The target is a PEP-CTERM protein-sorting domain-containing protein from Aquabacterium.

Target sequence: MKFALKSIVAATAFVAAGMASAASVTVPANTAYNGLSFSGAGSLSFSADLLGALDTGKVSVAGYGAATATVTKDSDGYYTQVSAAAPITALTIDSSTYNVMSAATSGGATQTAPVLKSVSSGGSLTVTDLNVDLANKKVYATIIGGNGVGTLNNFYLWDIGSITGATSVTGAGSFTTTMTGLSITSAGFNTFVQSLGLLNLGKSALSGVTDFGTITSTIVAKNVAVVPEPSTYALMALGLVGMGVVARRRK

Starting minibinder: DIEELIEIVEERKDEIEERSKSSSSSDDDDIDILEELIFILKRELKLDRHNPKLLEVILKEFLSQ

Structure prediction before any mutation:
């Protein structure tokens, strides 16, 4: 009971406001920006330590929303792979360098913990709609948690240890970025504990997970034609002609 | 040694199972957690991992049972 009170603190991550001070633009996936259109996907692969914690709690994993989960176990029933792949919904890029400042995806995964003495009193945790802040090395997510947590939007969940690969999208091509060493925030840890109903052993197992895994992002940029907007003067001219014709006919 | 610890936890589980022939569902919960501890210990043995922190946590939970 008392540790559940400590874990109610919602994350108040507004780091995106600091990034908004740069000359940045948010481009929805599959929309035109300066002759380019961006699409792609992000995949989160769970670390071996996290797989061990899932095994400890008999925690099951399923895909949520637009994401596809891959879950495999060996012949003895131990997790060997848990990953979720989700489509990119938007990029925030520096308008001059085309550095990728952040990427948003849709969908995620749901973890379900059964009642198991010393491990969990039962619960569920959905981590979905990630927003990866590459500029500040932070991962935000929407959390949907059981045990009274509810829905937490823009929740500051992980810090990124290392970023490798492509960091800008400066023309047509395929750009892959790898983010490793995902470490959970204190608010994230407490939220996971409450959502999954973790007790002493479950909480201890989760506390041993110092690296949650790897995010691999692939952005595909394509050349597209710029669609000109109708001229405001042409629309006003058509409106003036229309009003003139109507006015004459009334008399 | 992990193999020895597995045997000790299995013995404790067997003792509870024998007594549970006339007991409540709380013994079922005790059996479930001991089975999970065995499962995790066998995982550590199979993977030949040297994760002393996880083993320490398991030992603390076993001793508290």
């Amino acid at each position: 009971m008392k540790f559940a009170l400590k874990s109610i603190v919602a994350a108040t991550a507004f780091v995106a406001a600091g990034m908004a001070s740069a000359a940045s633009v948010t481009v929805p996936a599959n929309t035109a920006y300066n002759g380019l259109s961006f699409s792609g996907a992000g995949s989160l692969s769970f670390s071996a330590d996290l797989l061990g914690a899932l095994d400890t709690g008999k925690v099951s994993v399923a895909g949520y929303g637009a994401a596809t989960a891959t879950v495999t176990k060996d012949s003895d029933g131990y997790y060997t792979q848990v990953s979720a792949a989700a489509p990119i919904t938007a990029l925030t890029i520096d308008s001059s360098t085309y550095n990728v400042m952040s990427a948003a995806t849709s969908g995620g995964a749901t973890q379900t913990a059964p009642v198991l003495k010393s491990v969990s009193s039962g619960g569920s945790l959905t981590v979905t709609d990630l927003n990866v802040d590459l500029a500040n090395k932070k991962v935000y997510a929407t959390i949907i948690g059981g045990n009274g947590v509810g829905t937490l939007n823009n929740f500051y969940l992980w810090d990124i240890g290392s970023i490798t690969g492509a960091t800008s999208v400066t023309g047509a091509g395929s750009f892959t970025t790898t983010m490793t060493g995902l470490s959970i925030t204190s608010a994230g840890f407490n939220t996971f504990v409450q959502s999954l109903g973790l007790l002493n052993l479950g909480k201890s197992a989760l506390s041993g997970v110092t690296d949650f895994g790897t995010i691999t992002s692939t952005i595909v940029a394509k050349n597209v034609a710029v669609v000109p907007e109708p001229s405001t003067y042409a629309l006003m001219a058509l409106g003036l002609v229309g009003m003139g014709v109507v006015a004459r006919r009334r008399k | 040694d992990i193999e020895e610890l597995i045997e000790i936890v299995e013995e404790r589980k067997d003792e509870i199972e024998e007594r549970s022939k006339s007991s409540s569902s709380s013994d079922d919960d005790d059996i479930d957690i001991l089975e999970e501890l065995i499962f995790i210990l066998k995982r550590e043995l199979k993977l030949d991992r040297h994760n002393p922190k996880l083993l320490e946590v398991i030992l603390k939970e076993f001793l508290s049972q």

All structures and binding effects here come from computation, and none was measured.

Q: Is the binder with I40->Q and K46->F predicted to gain or lose affinity?

A: It is predicted to lose a great deal. In the starting design, our template, I40 rests against target D55 and T56, while K46 forms salt bridges with target D74 and D76 and lies against Y78. The variant has no reliable pose, perhaps because it gives up both a hydrophobic contact and a complementary charge.

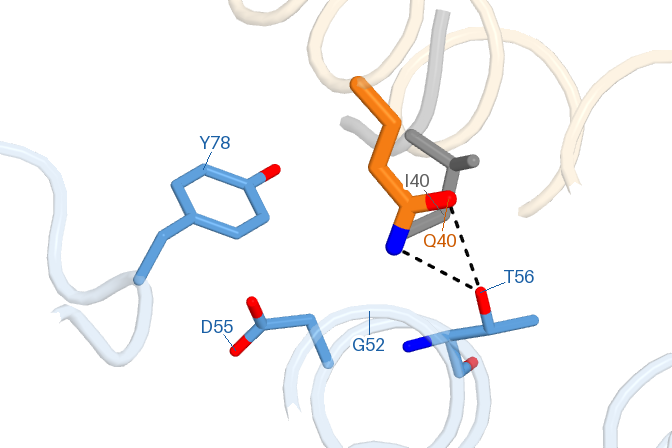
I40->Q near target G52, D55, T56 and Y78, with the old side chain gray, the new one orange and the target blue. Each close-up shows one of several predicted models, with close polar atoms joined by dashes; some don't hold up in repeat predictions, and the text doesn't count them.

Q: Do I40->F and K46->Q compromise recognition of the target?

A: Yes, the prediction is far worse, with no dependable placement. Phenylalanine keeps position 40 hydrophobic but is bulkier, and neutral glutamine cannot replace lysine's salt bridges. Either could be responsible.

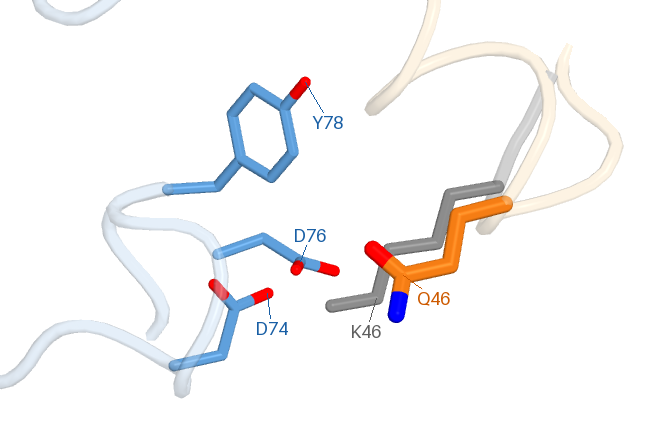
K46->Q overlaid on the template's pose, near target D74, D76 and Y78.

Q: Would you expect I40->M and R43->L to destabilise the complex?

A: Yes, it is likely destabilised, and the pose becomes uncertain. Binder R43 forms a salt bridge with target D55 and both packing and a backbone hydrogen bond with Y78. Leucine cannot pair with the acid, though methionine may also fit poorly.

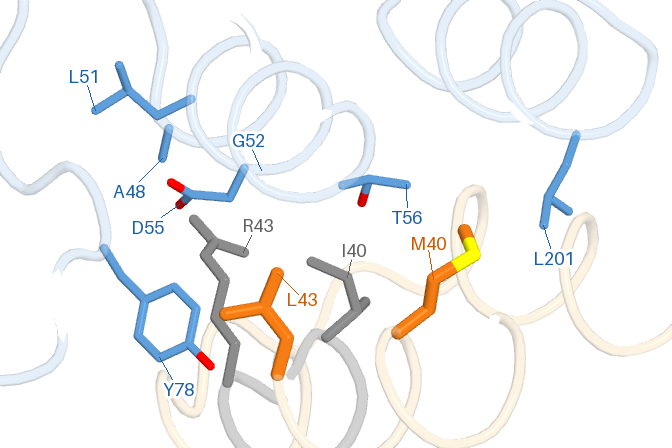
R43->L and I40->M near target D55, T56 and Y78.

Q: Does predicted affinity go up or down with D32->T, I40->Y and E61->D?

A: Predicted affinity drops sharply. In the template, D32 grazes target L116 and E61 leans on target L201. No convincing pose remains, and I40 is the common suspect so far.

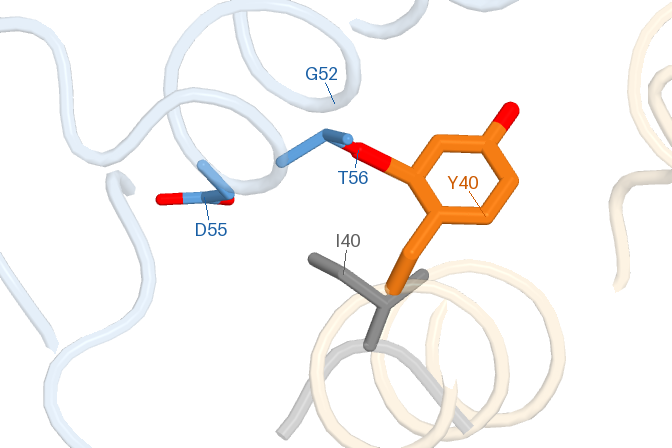
I40->Y near target G52, D55 and T56.

Q: Is recognition compromised by E36->D and Q65->E?

A: No, predicted recognition holds. Binder E36 sits against target T56, K58 and L116, whereas the shorter aspartate only brushes the latter two. Position 65 loses a faint contact. New contacts from binder N51 and L54 to target A205 and L201 may compensate. The template stays.

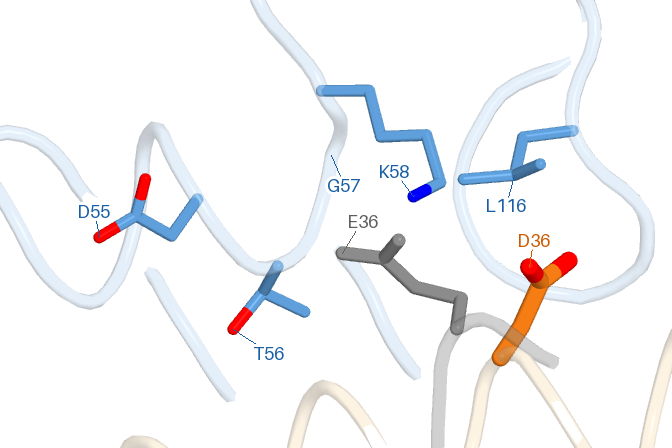
E36->D near target T56, K58 and L116.

Q: Should V57->A and Q65->L destabilise the complex?

A: No, it is likely stabilised, and this variant becomes the template. In the binder's third helix, V57 presses on target S204, while alanine only skims S204 and L201. The terminal leucine, like the glutamine before it, hardly reaches target K117. These contacts don't explain the gain.

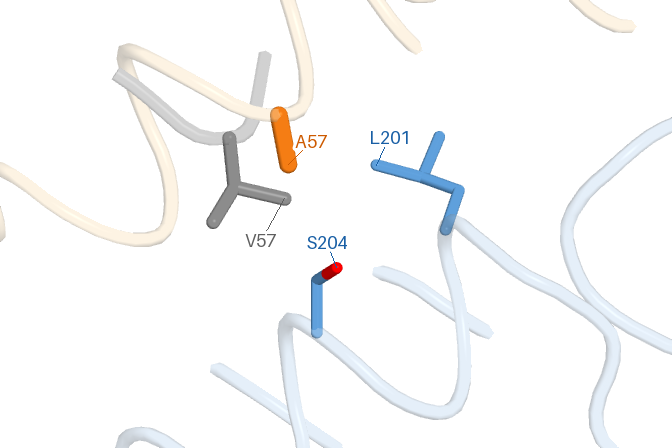
V57->A near target L201 and S204.

Q: Is affinity expected to rise or fall with E36->W and R43->F?

A: It is expected to fall steeply, leaving no trustworthy pose. The template's E36 and R43 form salt bridges with target K58 and D55, respectively. Aromatic rings supply neither charge and may crowd the interface.

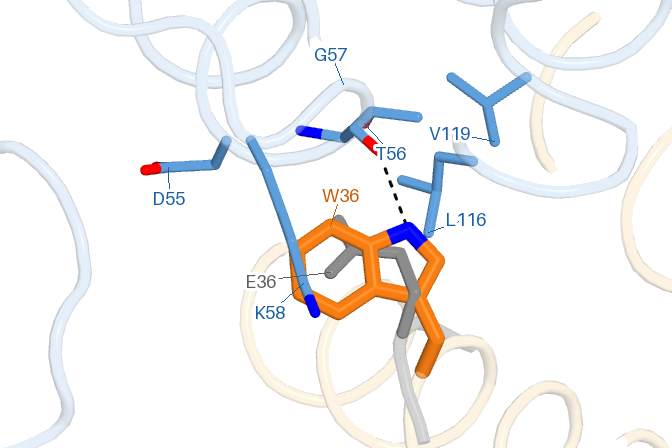
E36->W near target T56, K58 and L116.

Q: Do I6->L and D29->N compromise recognition?

A: No, it is predicted to improve, and both mutations join the template. Position 6 stays off the interface. Binder D29 hardly meets target K117, but asparagine nestles against it and forms a hydrogen bond. Binder D32 also gains a salt bridge to K117, and E36 bonds to that lysine's backbone while losing its bridge to target K58. A better grip on this loop plausibly explains the gain.

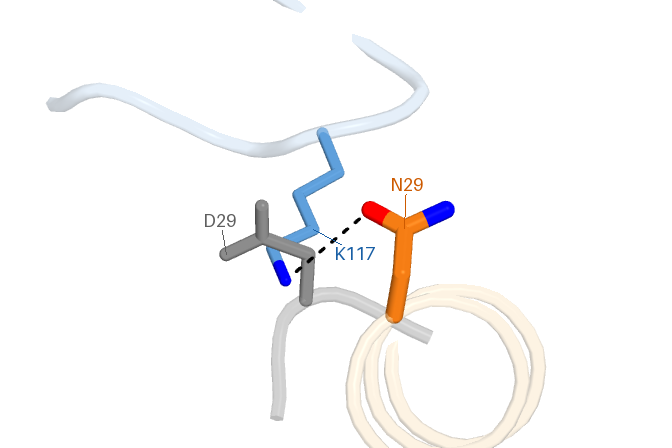
D29->N beside target K117.

Q: Would you expect I40->W and K53->R to destabilise the complex?

A: Yes, severely, according to a prediction that settles on no pose. K53->R conserves the charge at a position only grazing target S204 and S207. The likelier cause is tryptophan, which may not fit where isoleucine meets target T56.

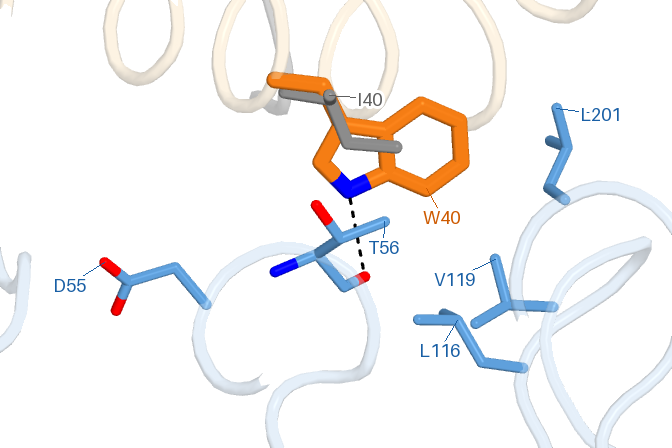
I40->W near target D55, T56 and L116.

Q: Is the L47->F, R49->A and K53->P variant predicted to gain or lose affinity?

A: It is predicted to gain, and it becomes the template. Binder L47 has no lasting contact, but phenylalanine reaches target Y78 and T80. Proline, well suited to the start of a helix, settles against target S204 and G208, where lysine made little contact. Alanine gives up the salt bridge to target D49. The added packing may outweigh that loss, though no mutation can be credited alone.

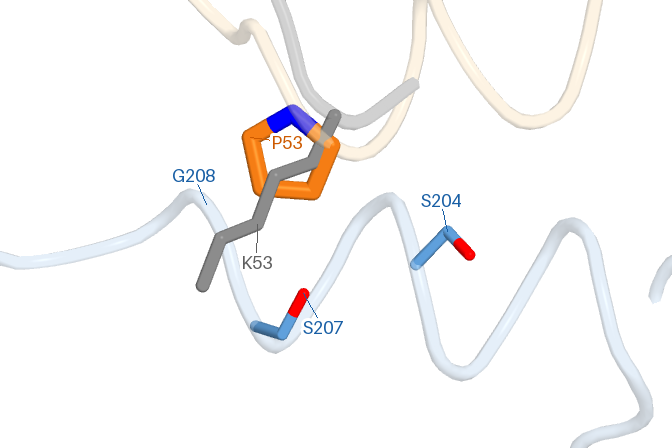
K53->P near target S204, S207 and G208.

Q: Do F39->D and P52->E compromise recognition?

A: No, it is computed to be about the same, so the template stays. Position 39 exchanges its packing and backbone hydrogen bond with target Y78 for a salt bridge to target K58, apparently an even trade. Binder position 52 makes no stable contact either way.

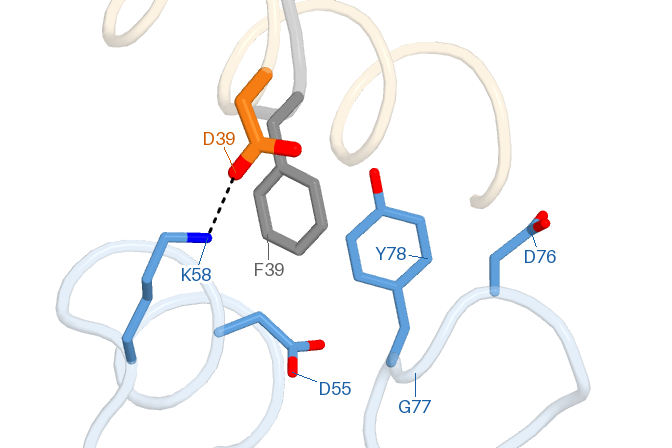
F39->D near target K58 and Y78.

Q: Would I33->V and F39->Y destabilise the complex?

A: No, stability likely stays the same, and neither is kept. Valine preserves isoleucine's contact with target K117. Tyrosine retains the ring against target Y78 and also touches K58, but binder R43 loses hydrogen bonds.

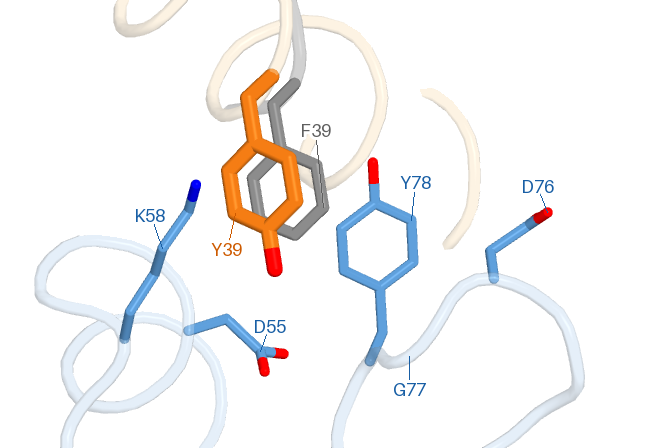
F39->Y near target K58 and Y78.

Q: Does predicted affinity go up or down with I8->A and E61->L?

A: Predicted affinity goes up, and both mutations enter the template. Position 8 lies away from the target. Leucine gives up glutamate's hydrogen bond to target S118 and only brushes S118 and L201. The benefit may be indirect, since binder D32 and E36 regain close contact with target K117.

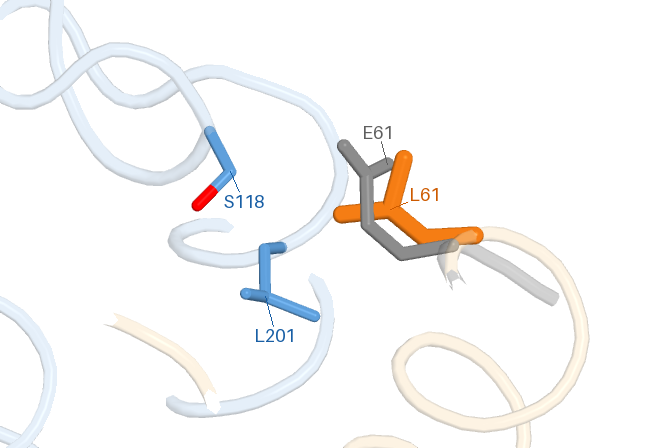
E61->L near target S118 and L201.

Q: Is recognition compromised by E11->A and S24->D?

A: No, it is predicted to be unaffected. Neither position, in the binder's first helix and the following loop, engages the target before or after. The template stands.

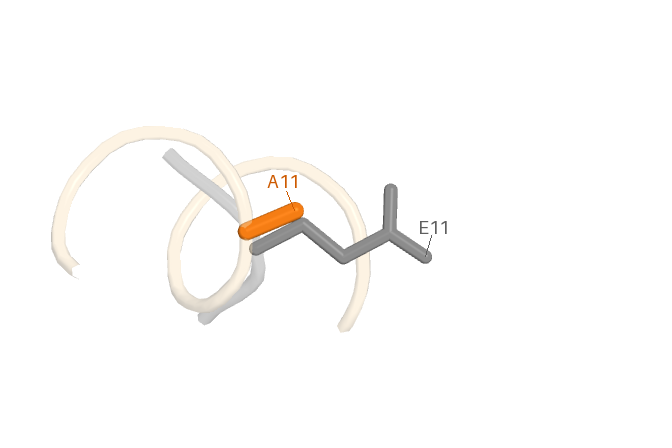
E11->A, with no target residue close enough to draw.

Q: Would you expect S26->E, D32->E and F39->D to destabilise the complex?

A: No, stability likely holds, and the template is unchanged. Position 26 stays clear of the target. E32 still touches target K117 but loses the salt bridge, while D39 replaces ring packing with a salt bridge to target K58 and a hydrogen bond to Y78.

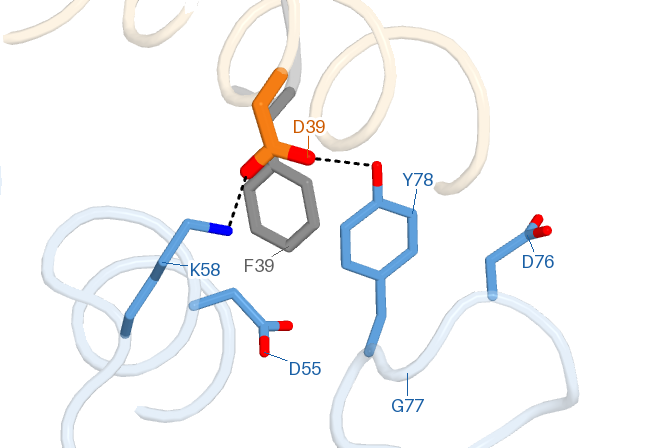
F39->D near target K58 and Y78.

Q: Is affinity expected to rise or fall with E4->A and D32->E?

A: Probably neither, so they are not adopted. Position 4 is outside the interface. E32 again keeps the contact with target K117 without the salt bridge, suggesting that this bridge is dispensable.

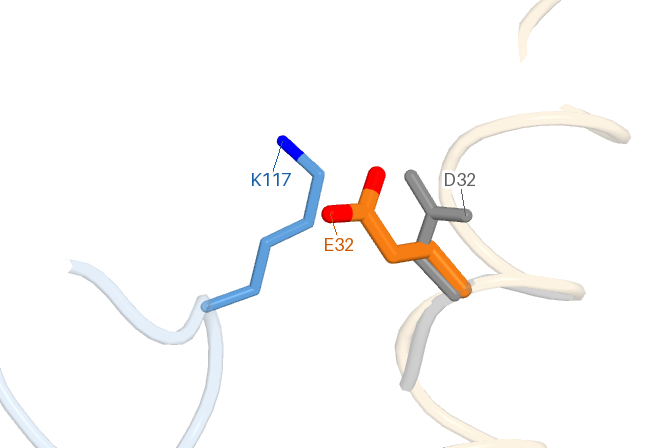
D32->E beside target K117.

Q: Do L37->I and D48->N compromise recognition?

A: No, the prediction hardly moves, and the template stays. Position 37 loses a marginal contact with target L201, and binder L61 takes over from L54 in packing there. Binder position 48 remains unengaged.

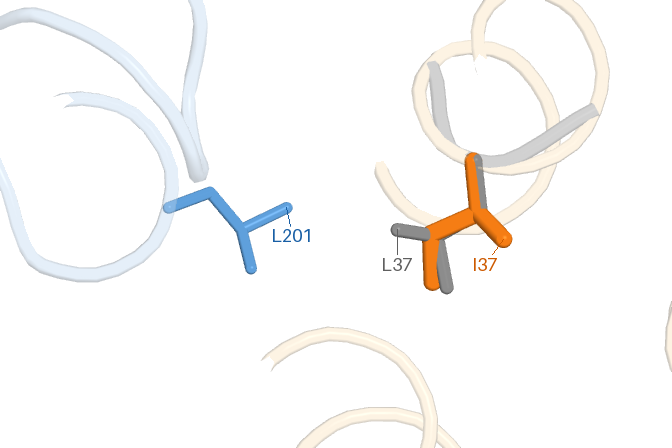
L37->I near target L201.

Q: Would F39->D and N51->L destabilise the complex?

A: Yes, it is likely much less stable. Binder N51 hydrogen-bonds to the backbone of target A205 and touches G208, and leucine does neither. The pose shifts, D39 only grazes target K58 and Y78, and binder N29 releases target K117. F39->D was tolerated twice before, so suspicion falls on N51->L.

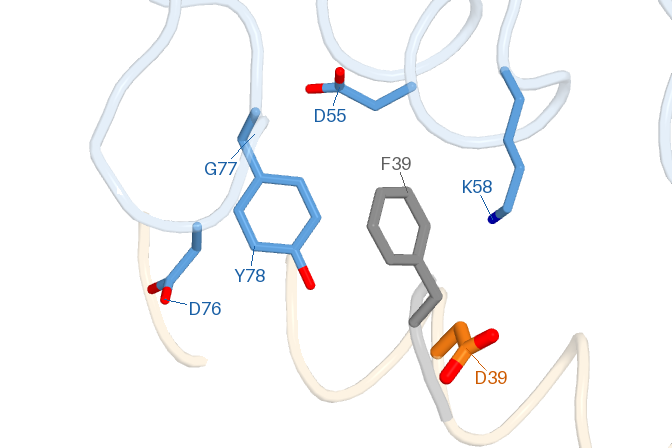
F39->D near target K58 and Y78.

The best design is the template carrying I6->L, I8->A, D29->N, L47->F, R49->A, K53->P, V57->A, E61->L and Q65->L. It is predicted to bind far better than the start, with a confidently modelled interface.

Final sequence: DIEELLEAVEERKDEIEERSKSSSSSDDNDIDILEELIFILKRELKFDAHNPPLLEAILKLFLSL

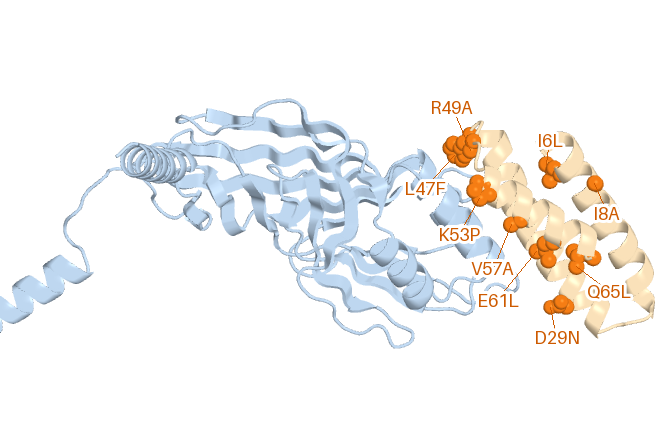
The final complex, with the target pale blue, the binder pale orange and the changed side chains as orange spheres.

The predictions favor a second helix with isoleucine at 40 against target T56, arginine at 43 for target D55, and lysine at 46 for target D74 and D76. Every variant replacing one of these fares worse, although always with other mutations present. Phenylalanine at 47 extends the packing around target Y78, while position 39 accepts an aromatic ring or, in some contexts, aspartate.

On either side, the models favor asparagine at 29 and acids at 32 and 36 for the target's K117 loop, and N51, P53, L54 and I58 for the target helix spanning L201 to G208. Alanine at 57 and leucine at 61 appear in improved variants without making strong contacts. The predictions argue against bulky or polar replacements at 40, removing the charges at 43 and 46, and giving up N51's hydrogen bond.